Scientist: The target is a DUF2004 domain-containing protein from Fusobacterium sp., possibly a single domain of it: ITKEWVDFHLEELGEVIEEEGLLKECDKKLSLDRQVLSIIKLNRIGIYPEYEDYAIWDYILDDEISGEILVIVTDKNGEIVDITWES

The starting design is a 71-residue minibinder: PRRRRGRRISFSALRRDLPGISKSTVTTTVRQLLSNFFGSDDGDDDDIDAIVDRLVEQFENAEFEVVEEEE

This is the structural model for those sequences.
């Protein structure tokens, strides 16, 4: 799913990403996909102690440019249960 | 996602006994994101590890919203 999320950003938002200079500080030896991944931000963590989906991690590209969220769910041991894309 | 209470904190504040929420968990989630995407035969080499390290260090010093929900 992460590949699709990255591809979406490059295909649909690539011009905006370039105009905003989001990748300017990235190592240019990296492929564009890796450059995008290298600048993700941890936006939010939701903690739900009574649920199997104990912690929900929202990773974003940029709060102003993209509403697409990579969501990772971990259990109480910190092990990954699920990865989803929310918009 | 609109049920969040909007506390902004850093990982140094999270050291208070939240099971499964730690720097190692951040590393695990970030590694999973990068690993699944790049799925290389030869391991994606040191670039992936370097990206993980930078992101984790960045997140340690950043503020982000933590939402707690009970029921």
């Amino acid at each position: 799913i992460t590949k699709e999320w990255v591809d979406f950003h490059l295909e649909e938002l690539g011009e905006v990403i370039e105009e905003e200079g989001l990748l300017k500080e990235c190592d240019k030896k990296l492929s564009l996909d890796r450059q995008v991944l290298s600048i993700i931000k941890l936006n939010r963590i939701g903690i739900y102690p009574e649920y199997e989906d104990y912690a929900i991690w929202d990773y974003i590209l940029d709060d102003e440019i993209s509403g697409e969220i990579l969501v990772i769910v971990t259990d109480k041991n910190g092990e990954i249960v699920d990865i989803t894309w929310e918009s | 996602p609109r049920r969040r209470r909007g506390r902004r904190i850093s990982f140094s504040a999270l050291r208070r006994d939240l099971p499964g929420i730690s720097k190692s968990t951040v590393t695990t989630t970030v590694r999973q994101l990068l690993s699944n995407f790049f799925g290389s035969d030869d391991g994606d080499d040191d670039d992936i590890d370097a990206i993980v390290d930078r992101l984790v260090e960045q997140f340690e010093n950043a503020e982000f919203e933590v939402v707690e929900e009970e029921e």

How does it sit?

Colleague: All structures and outcomes here are computed predictions, with nothing measured. The binder's second helix lies across target W57, Y59 and I72, and its F37 reaches target T2, V6 and L37. Its third helix follows the target from L30 to L42. A binder strand pairs backbone to backbone with target N43, I45 and I47, while binder E65 forms a salt bridge with target R44. This design is our first reference.

Scientist: What about P19D with V67L? Both old residues make backbone hydrogen bonds, the loop proline to target Y54 and the strand valine to target I45 and I47.

Colleague: Predicted binding is weaker, so both are dropped. Leucine keeps the bond to target I47 and meets Y48, but aspartate finds no lasting partner. Binder G20 also loses its bond to target K76, suggesting a disturbed loop.

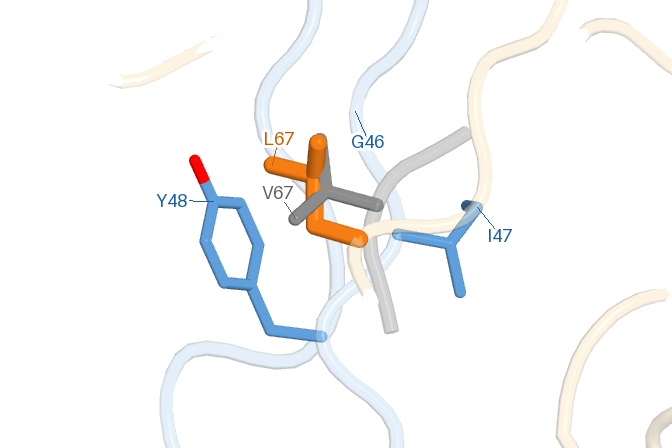
V67L beside target G46, I47 and Y48 in blue, with the old side chain gray, the new one orange and the old binder overlaid on the new pose. In every panel, a dashed line is a polar contact in that particular model; only those that persist from model to model count as bonds in the text.

Scientist: And R2D with E69Q, in the terminal loops? The arginine has no stable contact, and the glutamate pairs with the backbone of target I47.

Colleague: This is expected to enhance affinity and becomes the reference. Glutamine lies against target E50 and Y51, hydrogen-bonding to the latter, while aspartate grazes target Y48. Removing a negative charge near target E50 may help, though neither mutation is isolated.

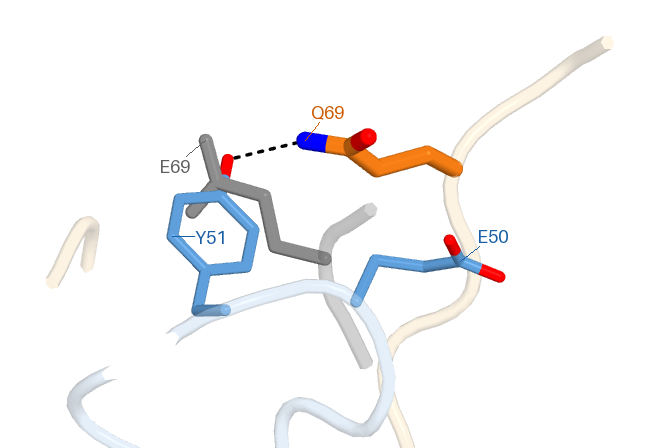
E69Q with target E50 and Y51, the old binder overlaid on the new pose.

Scientist: Binder G20, in a loop, bonds to the backbone of target K76, and F38 on the second helix rests on target R34. What do G20H and F38Y do?

Colleague: Predicted binding is much weaker, and the reference stands. Tyrosine retains target R34, but histidine only brushes target Y54 and K76, and binder P19 loses both. The loop seems the likelier source of trouble.

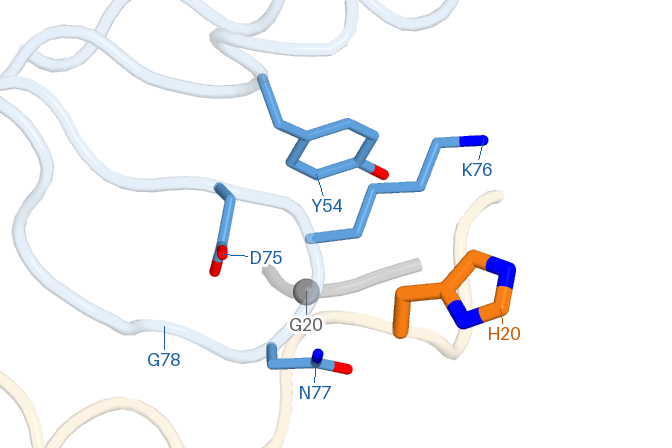
G20H near target Y54 and K76.

Scientist: How about L33Q and L55A? The first leucine, on the second helix, touches target Y59, L70 and I72. The other, on the third, touches target I40 and K41.

Colleague: The pair is predicted to be strongly deleterious and is discarded. Glutamine keeps target I72 and hydrogen-bonds to T2, while alanine has no stable contact. Losing hydrophobic packing on both helices probably costs more than that bond returns.

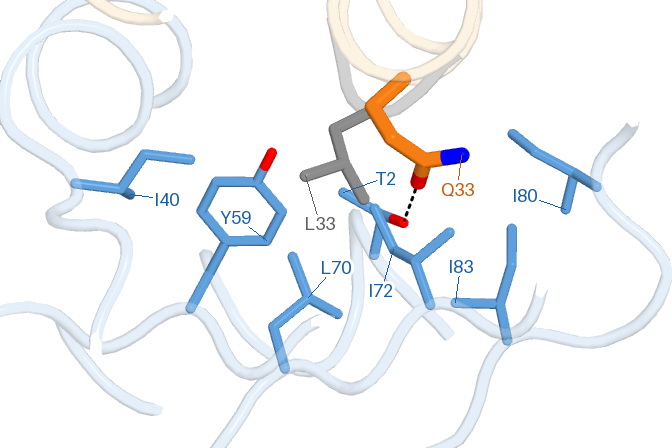
L33Q among target T2, Y59, L70 and I72.

Scientist: What of L18F with V67I? The loop leucine touches target I47, and the valine bonds to that residue's backbone and touches target Y48.

Colleague: The design is superior by the score, and both carry forward. Phenylalanine spans target I47 and P49, and isoleucine adds target G46 while preserving the backbone bond. The larger nonpolar side chains plausibly cover this strand more fully.

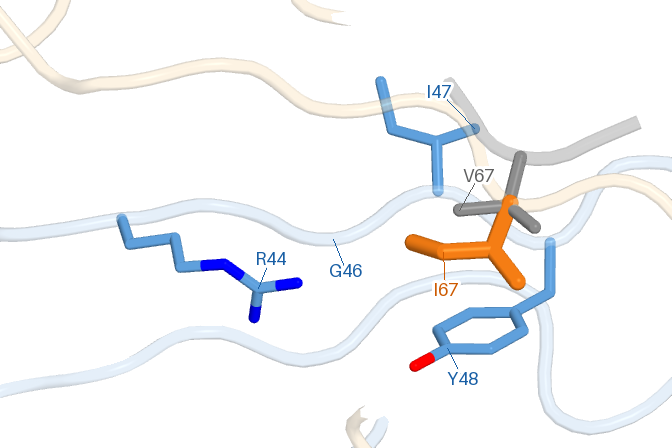
V67I beside target G46, I47 and Y48.

Scientist: Take T29V, D44T and E65D. On the helices, T29 touches target W57, I72 and I80 and hydrogen-bonds to Y59, while D44 grazes target R34. Binder E65 bridges to target R44.

Colleague: They are expected to reduce affinity, so none stays. Valine keeps only target W57 and I72, and the new threonine has no steady partner. Aspartate preserves the salt bridge. Lost helix contacts or the shorter acid's geometry could be responsible.

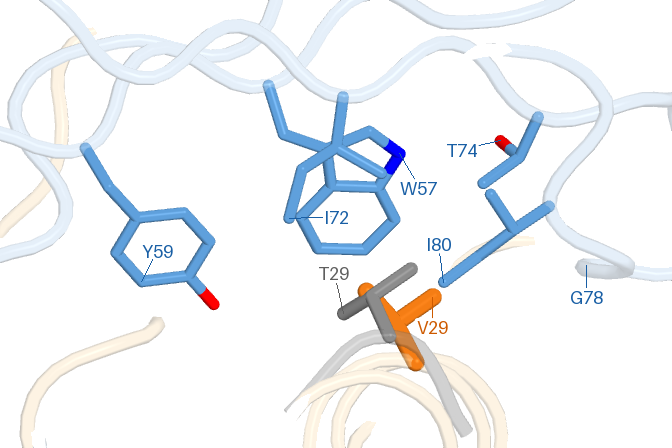
T29V among target W57, Y59, I72 and I80.

Scientist: And L33Y with I51Y? The leucine sits on target Y59, L70 and I72, the third-helix isoleucine on target S38.

Colleague: That design is far inferior by the score and is set aside. The tyrosines keep those partners except target L70, but binder T29 loses target W57 and its bond to Y59. The bulky rings may shift the helices.

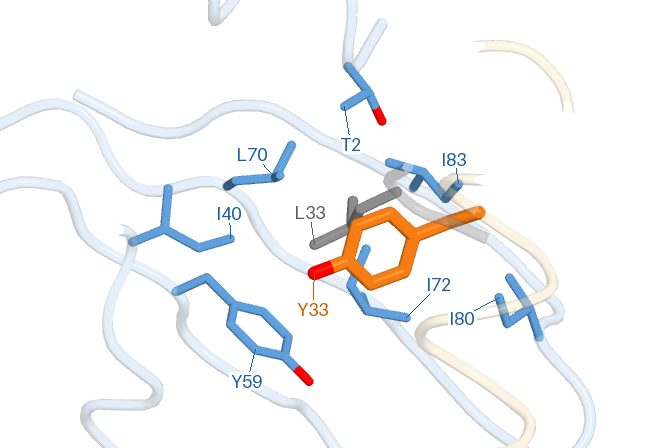
L33Y among target Y59, L70 and I72.

Scientist: Binder R4, in the opening loop, skims target R44, the salt-bridge partner of binder E65. What happens with R4A and E65Q?

Colleague: Predicted binding weakens, leaving the reference unchanged. Alanine makes no lasting contact. Glutamine keeps the strand pairing and hydrogen-bonds to target R44, but a neutral amide is probably a poor substitute for the charge pair.

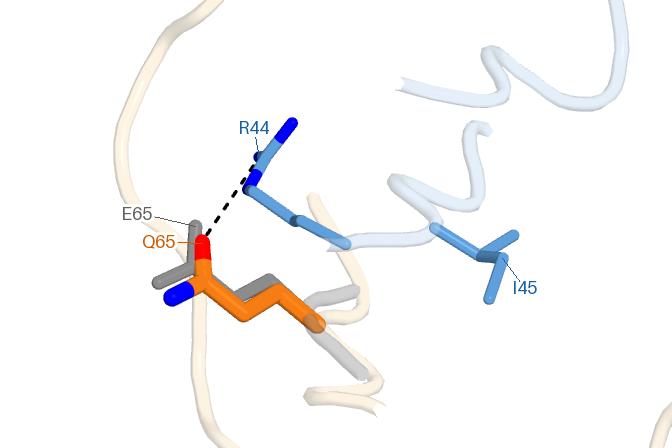
E65Q with target R44 and I45.

Scientist: What about T25V and D47E? The second-helix threonine rests on target W57, and the third-helix aspartate just reaches target L30.

Colleague: They are predicted to be beneficial and join the reference. Valine contacts target W57 and G78, and glutamate settles against target L30. A nonpolar group beside tryptophan and a longer reach may both help, even though binder T29 loses its bond to target Y59.

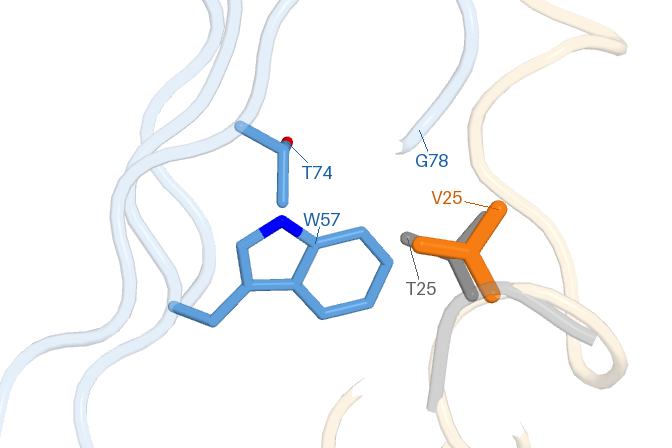
T25V near target W57, T74 and G78.

Scientist: Consider R54M, E65Q and I67T. The third-helix arginine hydrogen-bonds to the backbone of target S38 and I40, the glutamate pairs with target R44, and the isoleucine covers target G46 and Y48.

Colleague: These are expected to reduce affinity and are not kept. Methionine only skims the surface, glutamine trades the salt bridge for a hydrogen bond, and threonine loses target G46. Each gives something up, so the cost may be shared.

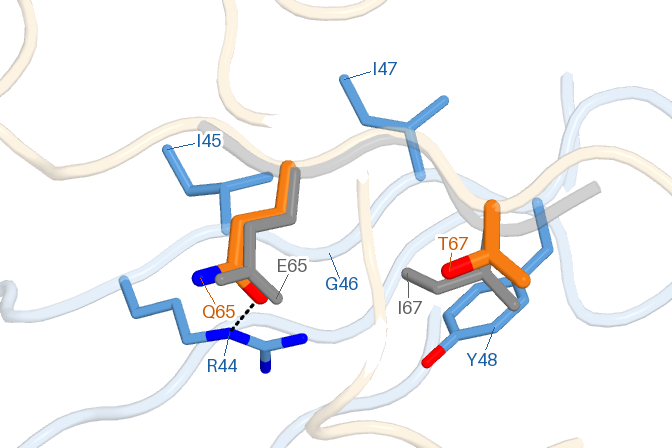
E65Q and I67T along target R44 to Y48.

Scientist: And G20R, F38Y and Q69P? The glycine now has no steady partner, the phenylalanine touches target R34, and the glutamine has a backbone hydrogen bond with target E50.

Colleague: Predicted binding is stronger, making this the reference. Arginine lies along target Y54 and K76 and bonds to the latter's backbone, perhaps anchoring the loop as histidine did not. Proline rests on target E50 and Y51, and tyrosine stays on target R34. F38Y also appeared in a much poorer design, so the loop mutations are likelier contributors.

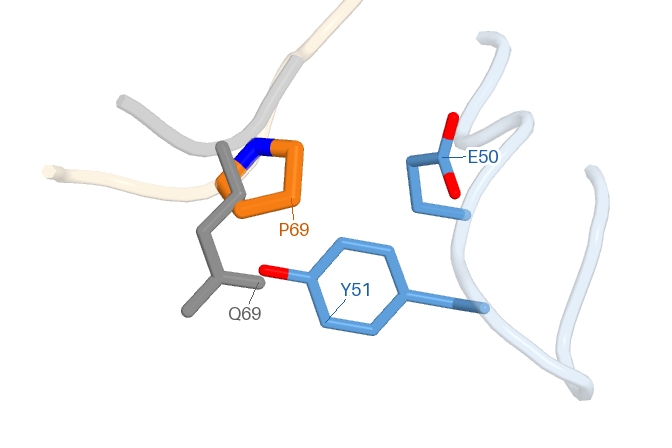
Q69P beside target E50 and Y51.

Scientist: What do Y38F and E63G do? The tyrosine touches target R34. The strand glutamate touches target R44 and pairs with the backbone of N43 and I45.

Colleague: The design is far inferior by the score and is dropped. Its placement is too uncertain to read contacts from. Earlier references tolerated phenylalanine here, so I suspect that flexible glycine destabilizes the strand.

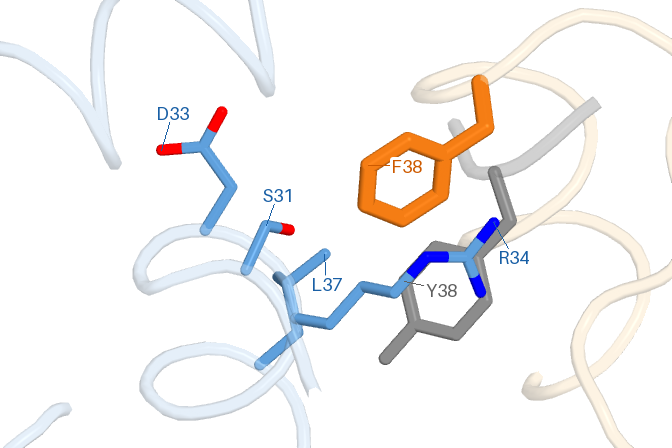
Y38F with target D33, R34 and L37.

Scientist: On the second helix, V25 meets target W57 and G78, and Q32 meets target I80. How do V25D and Q32W fare?

Colleague: Together they are predicted to be deleterious, and neither is retained. Tryptophan adds target I1 and I83, but aspartate loses target G78 and the nearby binder loop sheds contacts. A charge against target W57 may outweigh the extra packing.

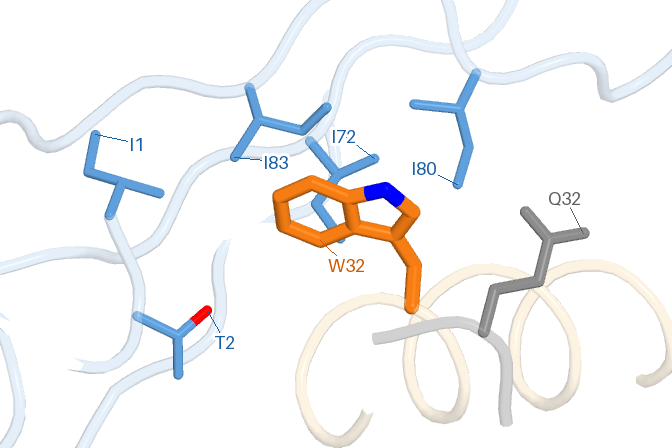
Q32W near target I1, I80 and I83.

Scientist: What about L33E with L55I? The first leucine now touches target T2, I72 and I83, the second target I40, K41 and Y59.

Colleague: The pair is predicted to be about neutral, so the reference holds. Glutamate hydrogen-bonds to target T2 and keeps I83, while isoleucine keeps target I40 and Y59. Binder position 33 can apparently be polar here, hinting that alanine at 55 mattered in the earlier pair, though the background differs.

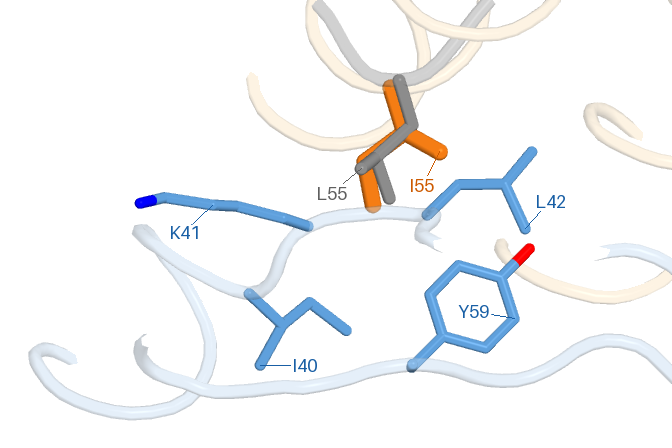
L55I among target I40, K41, L42 and Y59.

Scientist: And F37Y with Y38L? The phenylalanine nestles among target T2, K3, V6, D33 and L37, with the tyrosine on target R34.

Colleague: Predicted affinity is essentially unchanged, and neither is adopted. The new tyrosine hydrogen-bonds to target D33 but loses V6, possibly an even trade. Leucine still contacts target R34, so a ring seems optional there.

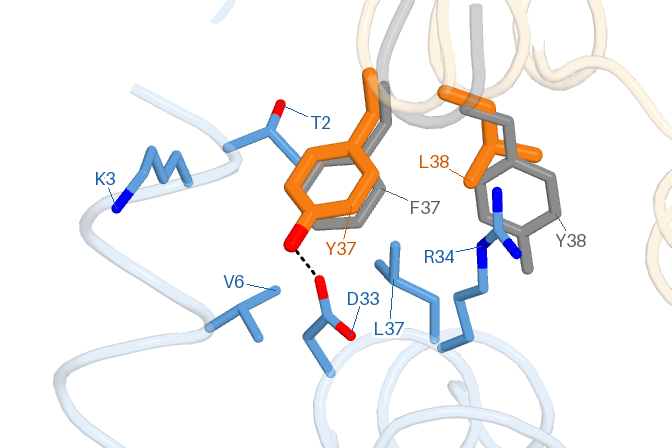
F37Y and Y38L with target V6, D33, R34 and L37.

Scientist: What of R54H and I67H? The arginine holds the backbone of target S38 and I40, and the isoleucine lies on target G46 and Y48.

Colleague: The design is inferior by the score, so we keep the reference. Binder H67 retains its contacts and adds a hydrogen bond to target R44, but H54 merely grazes target I40. Histidine is probably too short to replace arginine's bonds.

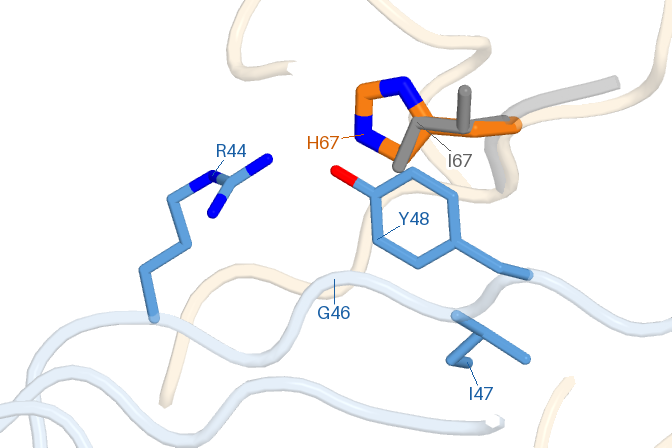
I67H beside target R44, G46 and Y48.

Scientist: And R3K with E65I? The loop arginine touches target I56 and E86 and forms a salt bridge with D58, while the glutamate bridges to target R44.

Colleague: Weaker binding is predicted, and both are dropped. Lysine loses those partners yet remains near the like charge of target R44. Isoleucine keeps the backbone pairing and touches that arginine. Losing both salt bridges is a plausible cause.

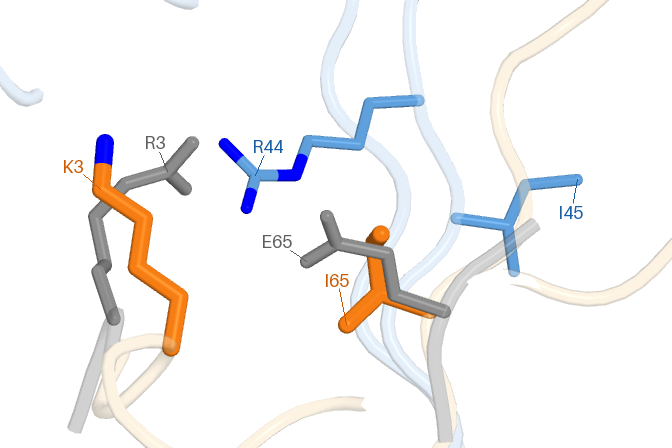
R3K and E65I with target R44 and I45, the old binder overlaid on the new pose.

Scientist: Which design comes out best overall?

Colleague: The one carrying R2D, L18F, G20R, T25V, F38Y, D47E, V67I and, by way of glutamine, E69P. It is far superior to the start by the score, with a confidently predicted interface: PDRRRGRRISFSALRRDFPRISKSVVTTTVRQLLSNFYGSDDGDDDEIDAIVDRLVEQFENAEFEVIEPEE

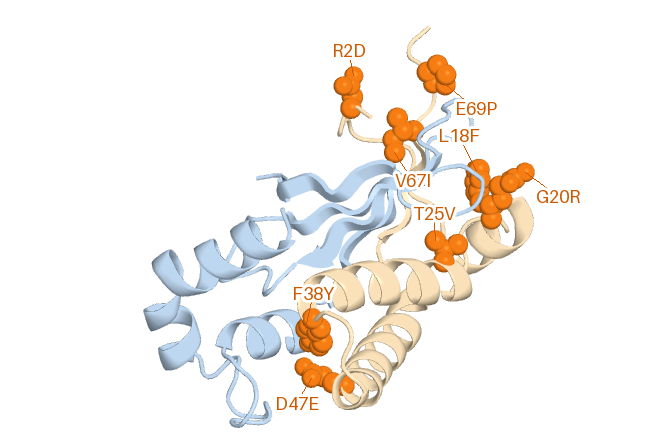
The final complex, with the target pale blue, the binder pale orange and side chains that differ from the start as orange spheres.

Scientist: So what does this target want from a binder?

Colleague: The mutations came in groups, so individual preferences are inferences. The predictions favor a binder strand at 63 to 67 paired with target N43 to I47, with glutamate at 65 facing target R44 and isoleucine at 67. Around it, they favor binder F18 on target I47 and P49, binder R20 on target Y54 and K76, and an uncharged residue at 69 near target E50.

On the helices, they favor nonpolar side chains at binder 25 against target W57 and at 55 against target I40 and Y59, with either phenylalanine or tyrosine at 37. Arginine suits binder 54, which bonds to the target backbone, and binder 3, which pairs with target D58.

They disfavor designs that put glycine in the strand, replace binder E65, place a charge at 25, shrink 55 to alanine or fit tyrosines at both 33 and 51.